Side-chain preferences of a minibinder against a Bacteroidota thioredoxin domain-containing protein

The starting design is an 88-residue minibinder that lays its third and fourth helices against a thioredoxin domain-containing protein from Bacteroidota. All structures and binding effects described here are computed, not measured.

Target sequence: MKKSLFFGFVLLMSVFSISCNSQVKNDNEETVVKASGKIDVYYFHYTRRCVTCETVEDNTKLAIDNINKKRSEGDAILYHVLNLDDAATKAVADKFKVGGQSLIVTTGEKKVDITGNAFINAKNPVKIEEEISKATSKLLNQ

Starting binder: GRLSLEDLSEDELDYKMDKMKKYYKKNGKINRDLYKYFIRLMEEFEDDEAAQDILEELQQDDDDDEYIFALFQIFYLIVRERLRQRRQ

Co-folded model of the target and the binder:
């Protein structure tokens, strides 16, 4: 039942039930099973840059730095700034089904495209931070 | 005539962008009528700094159709988000 292991007598006679729970906990703690999951932010750009394109890159970095101040090093959001004129970058963009310049928040398997929100808020890193945080929550609560 | 967000439907915007994407994927080029459509729309967004930066960048002498297409896609996303925000 509840702690069936009350189990009754076994618990009273050994740490078996606790040991089983601890064992499962230890083995279940594969790095990848962290509930928060790993969040990556990708900014795909071209060699040519408009002024707002550069501002979005810079203020996205500030937004991510602010988010990471509240996170452990192992849970830090990683920021990737990749040039679509490079063949290696195109392979990454193809994996995410990205067809051009964009700002993507992703767990690897799922993504949220926040490009439009970032560009309308290009000069406001607090708003970009909010958009990244909302996208992160959406991805982790699915 | 002036184009404004009040008169612009999200369905029409999405349709125009879809046509531009399909034409680009088939021909590697931007359809001239759709180019003019989006340029005229950008000109009506004079108070949107991101839209005006994109318009200024498009005025450069540039043969990079992929980059130009990407700028139109960014503008489309800007307008779509503003339309969504106004309905809230």
């Amino acid at each position: 039942m509840k702690k069936s292991l009350f189990f009754g007598f076994v618990l009273l006679m050994s740490v078996f039930s606790i040991s089983c729970n601890s064992q499962v906990k230890n083995d279940n703690e594969e790095t990848v099973v962290k509930a928060s999951g790993k969040i990556d932010v990708y900014y795909f750009h071209y060699t040519r840059r408009c002024v707002t394109c550069e501002t979005v890159e810079d203020n996205t970095k500030l937004a991510i730095d602010n988010i990471n101040k509240k996170r452990s090093e192992g849970d830090a959001i990683l920021y990737h700034v990749l040039n679509l004129d490079d063949a290696a970058t195109k392979a990454v963009a193809d994996k995410f089904k990205v067809g051009g310049q964009s700002l993507i928040v992703t767990t690897g398997e799922k993504k949220v495209d926040i490009t439009g929100n970032a560009f309308i808020n290009a000069k406001n890193p607090v708003k970009i931070e909010e958009e990244i945080s909302k996208a992160t929550s959406k991805l982790l609560n699915q | 005539g002036r184009l404004s967000l009040e008169d612009l439907s999200e369905d029409e915007l999405d349709y125009k962008m879809d046509k531009m994407k399909k034409y680009y994927k088939k021909n590697g080029k931007i359809n001239r009528d759709l180019y003019k459509y989006f340029i005229r729309l950008m000109e009506e967004f004079e108070d949107d700094e991101a839209a005006q930066d994109i318009l200024e960048e498009l005025q450069q002498d540039d043969d990079d159709d992929e980059y130009i297409f990407a700028l139109f896609q960014i503008f489309y996303l800007i307008v779509r988000e503003r339309l969504r925000q106004r309905r809230q």

Along helix 4, binder Y67 and A70 rest on target loop residues R48 and Y46, while I74, L77, I78, E81 and R82 cover target Q101 and the helix spanning T115 to I120. From helix 3, E57 meets target C50 and E49 pairs with target K123. Each candidate mutates the parent, the best binder so far.

1. Q73->H + I74->K alters a glutamine grazing target G99 and G100 and an isoleucine packed against target Q101 and F119. The predicted consequence is much worse binding. No reliable pose emerges, so contacts cannot explain the loss, though burying a charge against phenylalanine is plausibly costly.

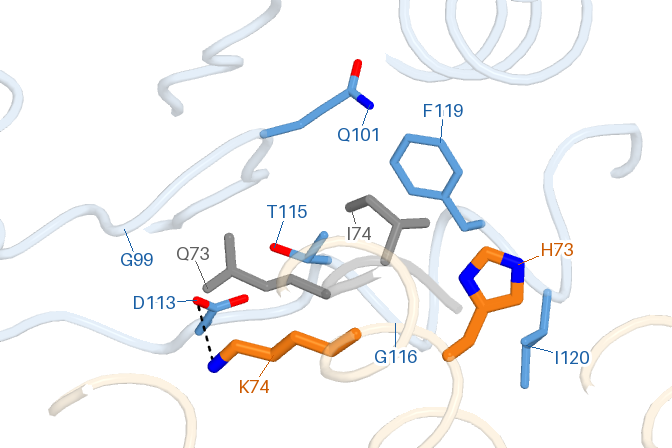
I74->K and Q73->H near target G99, Q101 and F119, with old side chains gray, new ones orange and target residues blue. Only one of the repeated predictions is pictured each time, with dashes for its possible hydrogen bonds; the text goes by what most predictions agree on, which may be fewer bonds.

2. E57->R + E66->Q replaces glutamates that lie against target C50 and brush target Y46, respectively. This candidate is probably a far worse binder. Binder Q66 makes only slight contacts, while R57 approaches target R48, suggesting repulsion between positive charges.

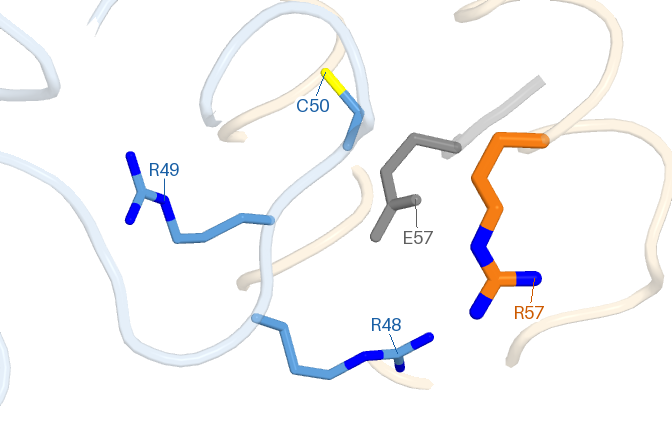
E57->R beside target R48, R49 and C50.

3. E57->D + E81->R changes the glutamate on target C50 and the one on target N117 and I120. The pair has essentially no effect on predicted binding, and the parent stays. Binder D57 hydrogen-bonds to target T52 and R81 to target N117, so both sites appear to accept another polar partner.

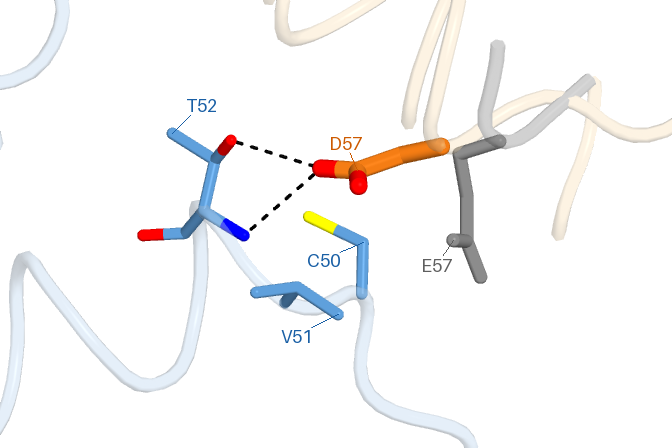
E57->D beside target C50, V51 and T52.

4. E66->K + Y67->F changes helix 4 where it brushes target Y46 and rests on R48. For this pair, predicted binding is higher, and the candidate becomes the parent. Binder K66 lies against target Y46 and forms a salt bridge with D85, while F67 spans target R48 to C50. Charge pairing and broader packing may both contribute.

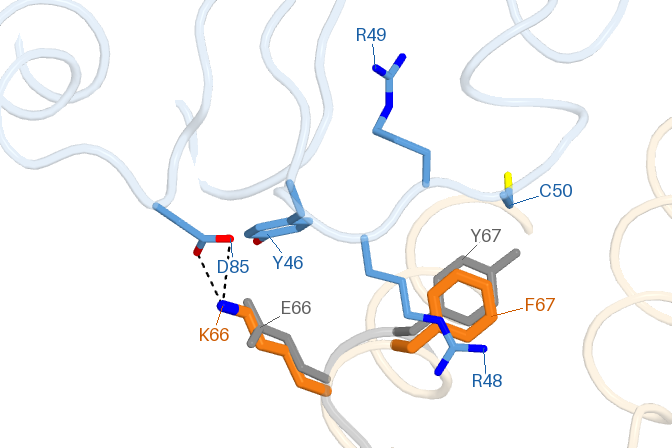
Y67->F and E66->K with target Y46, R48, C50 and D85.

5. D62->H + D64->I + K66->W replaces two loop aspartates paired with target R48 and the lysine paired with target D85. The modelled binder holds the target more loosely. Although W66 packs against target Y46 and R48, all three salt bridges vanish, and nonpolar bulk apparently cannot compensate.

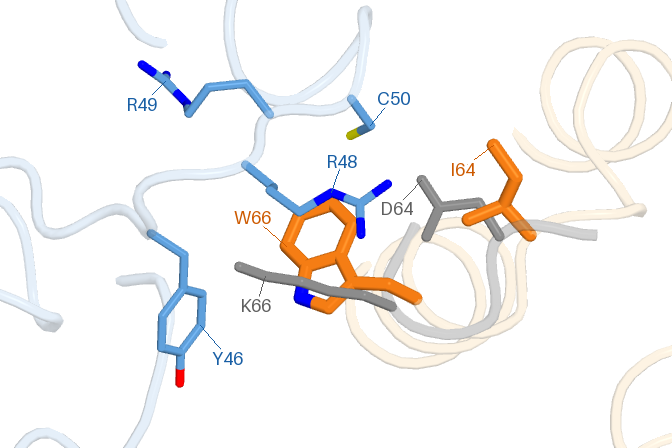
K66->W and D64->I near target Y46 and R48.

6. A50->V + I54->L + F67->Y alters contacts with target I120, T52 and the R48 to C50 loop, respectively. The computed result is that binding holds, and the parent is retained. Binder V50 and L54 only skim the target, while Y67 keeps target R48 and C50, suggesting that either aromatic ring serves.

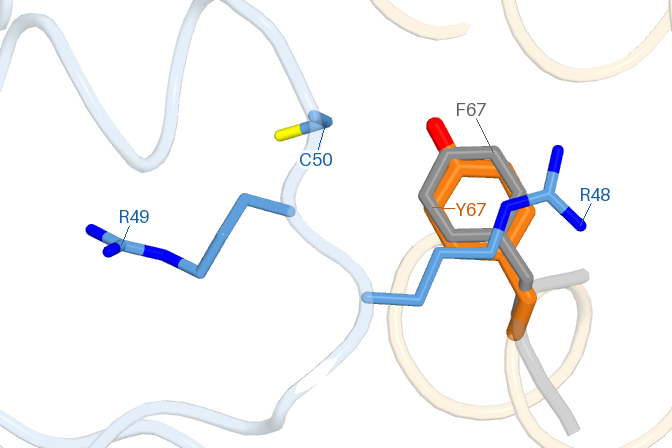
F67->Y against target R48, R49 and C50.

7. A50->I + L77->F + I78->T changes residues resting on target I120, T115 and the F119/I120 pair, respectively. The prediction is a worse binder. Binder F77 and T78 keep their partners, but I50 makes only glancing contact and I54 leaves target T52. Small, polar threonine may suit the hydrophobic pair poorly.

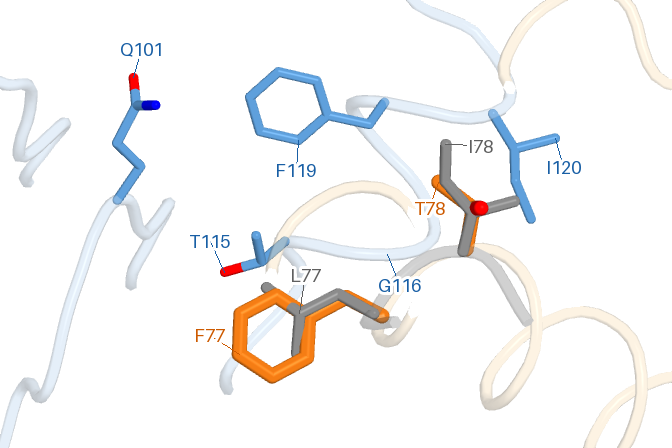
I78->T and L77->F near target T115, F119 and I120.

8. D64->E + K66->E lengthens an acid paired with target R48 and reverses the charge facing target D85. Together they weaken predicted binding. Binder E64 keeps its salt bridge, whereas E66 puts a negative charge near target D85, making the reversal the likelier cause.

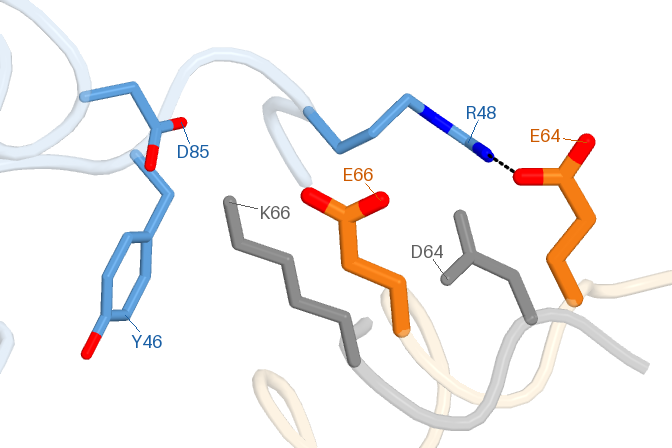
K66->E and D64->E with target Y46, R48 and D85.

9. D62->P + I74->M + I78->G replaces an acid paired with target R48 and two isoleucines on target F119, the second also on I120. For this set, computed binding is lower. Binder M74 contacts target Q101 and F119, but P62 loses the salt bridge and G78 has no side chain to pack. Either loss could be responsible.

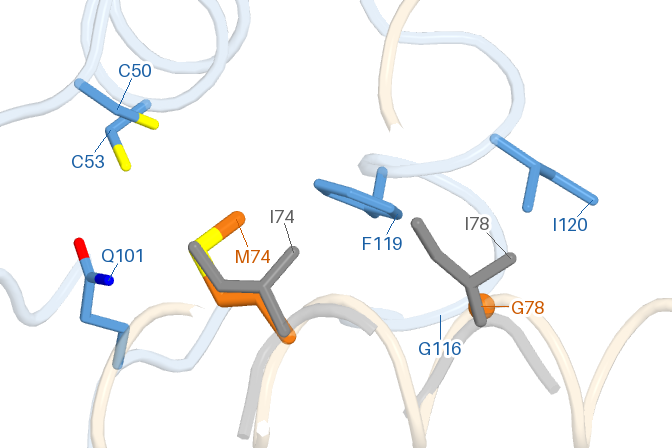
I74->M and I78->G near target Q101, F119 and I120.

10. D63->A + Q73->R + I78->M changes a loop residue without a steady partner, the glutamine grazing target Y46 and G99, and the isoleucine on target F119 and I120. This binder is predicted to bind more tightly and becomes the parent. Its R73 lies along target G99 and G100 and hydrogen-bonds to the Q101 backbone, while M78 preserves the hydrophobic contacts. Binder Q60 and D62 also gain hydrogen bonds to target R48. Arginine's reach plausibly suits the backbone left accessible by glycines, although no mutation is tested alone.

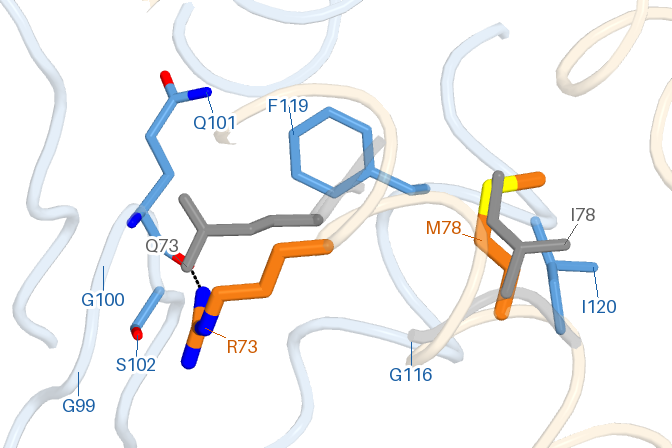
Q73->R and I78->M with target G99, G100, Q101, F119 and I120.

11. I30->V + D33->K + D53->L alters two residues off the interface and a helix 3 aspartate paired with target K123. The expected consequence is that binding holds, so the parent stands. Binder L53 merely brushes target T52 and K123. The salt bridge seems dispensable, perhaps because binder E49 also pairs with that lysine.

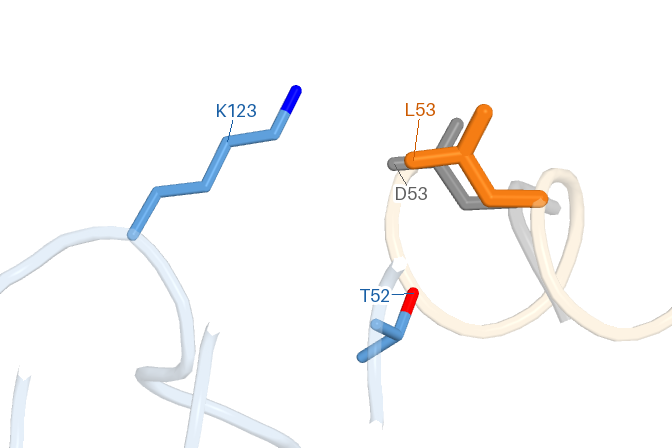
D53->L beside target T52 and K123.

12. A70->F + E81->K replaces the alanine on target Y46 and the glutamate against target G116, N117 and I120. This is probably a far worse binder. The pose shifts, with F70 meeting target Q101, T115 and F119, and K81 keeping only a hydrogen bond to target N117. Since arginine at 81 is tolerated in candidate 3, bulk at 70 is the stronger suspect.

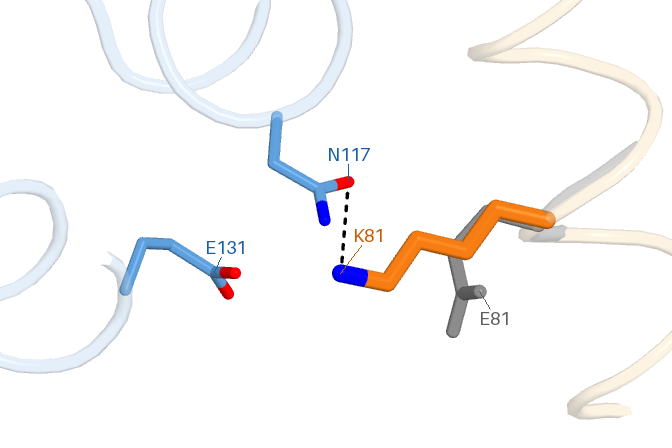
E81->K with target N117 and E131.

13. I39->V + Q85->R changes a helix 2 residue without steady contact and a helix 4 glutamine hydrogen-bonded to target N117. The pair leaves modelled binding about the same and is not kept. Binder R85 retains the bond and adds a salt bridge to target E131, perhaps too solvent-exposed to matter.

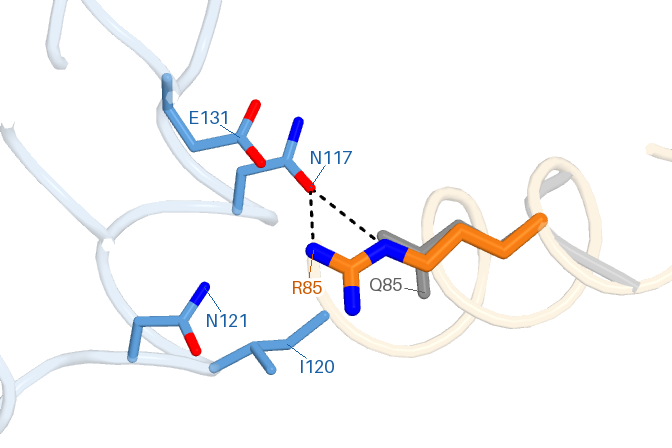
Q85->R near target N117 and E131.

14. I54->L + F72->L + Q85->R combines that mutation with changes to an isoleucine skimming target T52 and F119 and a phenylalanine lacking steady contact. For this combination, predicted binding is steady, and the parent is unchanged. Binder L54 settles on target T52 and R85 bonds to target N117 without the salt bridge, suggesting that this pairing is marginal.

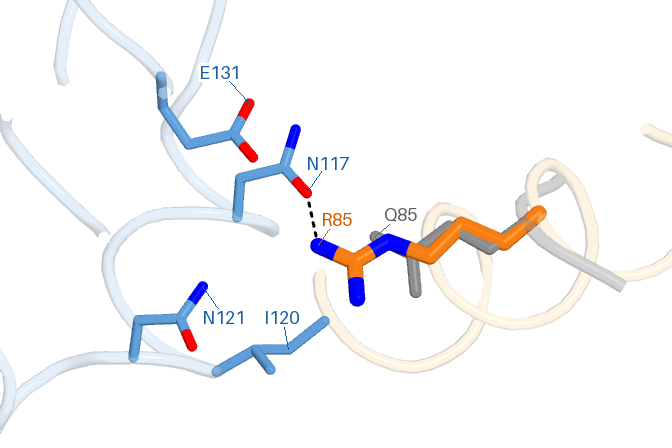
Q85->R with target N117, I120, N121 and E131.

15. E57->W + M78->R replaces the glutamate bonded to the backbone of target V51 and the methionine on target F119 and I120. The resulting binder is expected to bind far more loosely. Its W57 touches target C50 but loses the hydrogen bond. Binder R78 bonds to the backbone of target F119, yet brings charge onto a hydrophobic patch. Both changes may be costly.

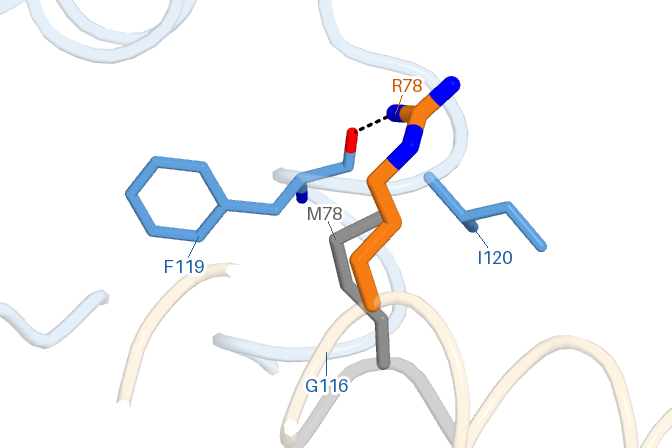
M78->R against target G116, F119 and I120.

16. D62->L + D64->G + R73->I removes two loop acids, one paired with target R48 and one grazing it, and the arginine along target G99 to Q101. The computed consequence is much weaker binding. With no dependable pose, contacts offer no explanation, though losing two polar anchors at once is a plausible cause.

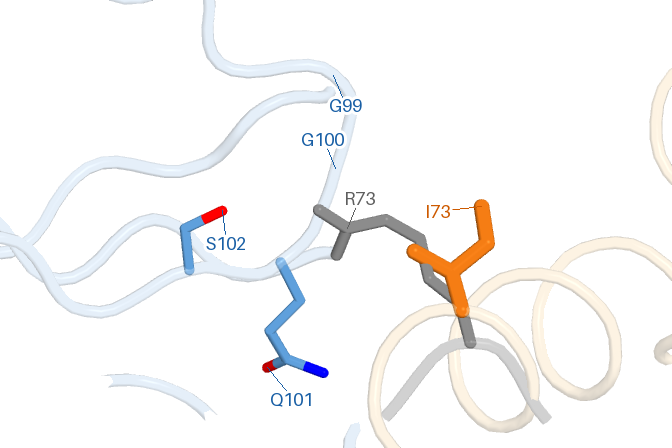
R73->I beside target G99, G100, Q101 and S102.

17. E49->D + E57->D + E81->D shortens glutamates that engage target K123, V51 and N117, respectively. The candidate is probably a worse binder. The pose shifts and D49 loses its salt bridge, while D57 keeps its backbone bond and D81 bonds to target G116 and N117 but leaves I120. Because charge is conserved, reach appears to matter, more likely at 49 or 81 given candidate 3.

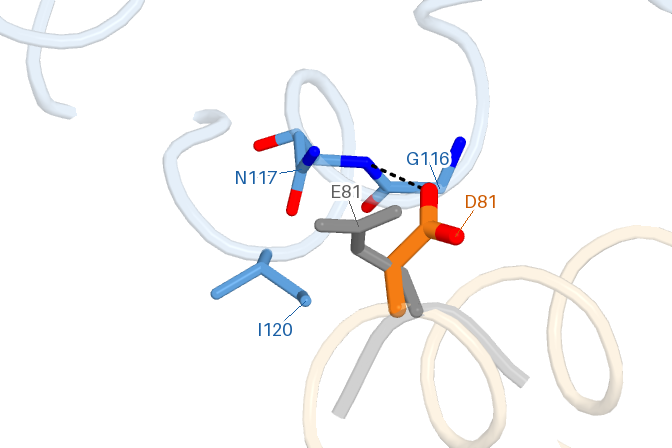
E81->D near target G116, N117 and I120.

The best design is candidate 10, which carries D63->A + E66->K + Y67->F + Q73->R + I78->M. It is predicted to bind far better than the starting design, with a confidently modelled interface.

Final binder: GRLSLEDLSEDELDYKMDKMKKYYKKNGKINRDLYKYFIRLMEEFEDDEAAQDILEELQQDDADDKFIFALFRIFYLMVRERLRQRRQ

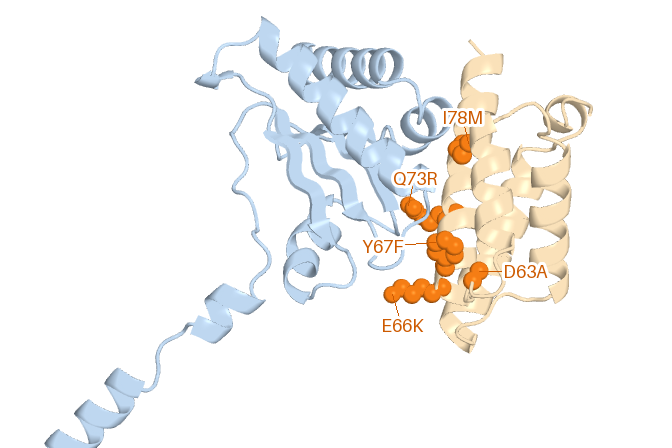
The final complex, with the target pale blue, the binder pale orange and side chains that differ from the start as orange spheres.

The predictions favor a binder whose helix 4 presents substantial hydrophobic side chains at 74 and 78 to target F119 and I120, a small residue at 70 and an aromatic ring at 67. Around this core they favor lysine at 66 for target D85, arginine at 73 for the target backbone from G99 to Q101, an acid at 57 near target V51 and another at 62 for target R48. Glutamates suit 49 and 81, while 53, 54 and 85 appear more permissive. Because every candidate combines mutations, these assignments remain inferences. The changes to avoid, on the same evidence, are charge or lost bulk at 74 and 78, a large ring at 70, like charges facing target R48 or D85, and wholesale removal or shortening of the polar anchors.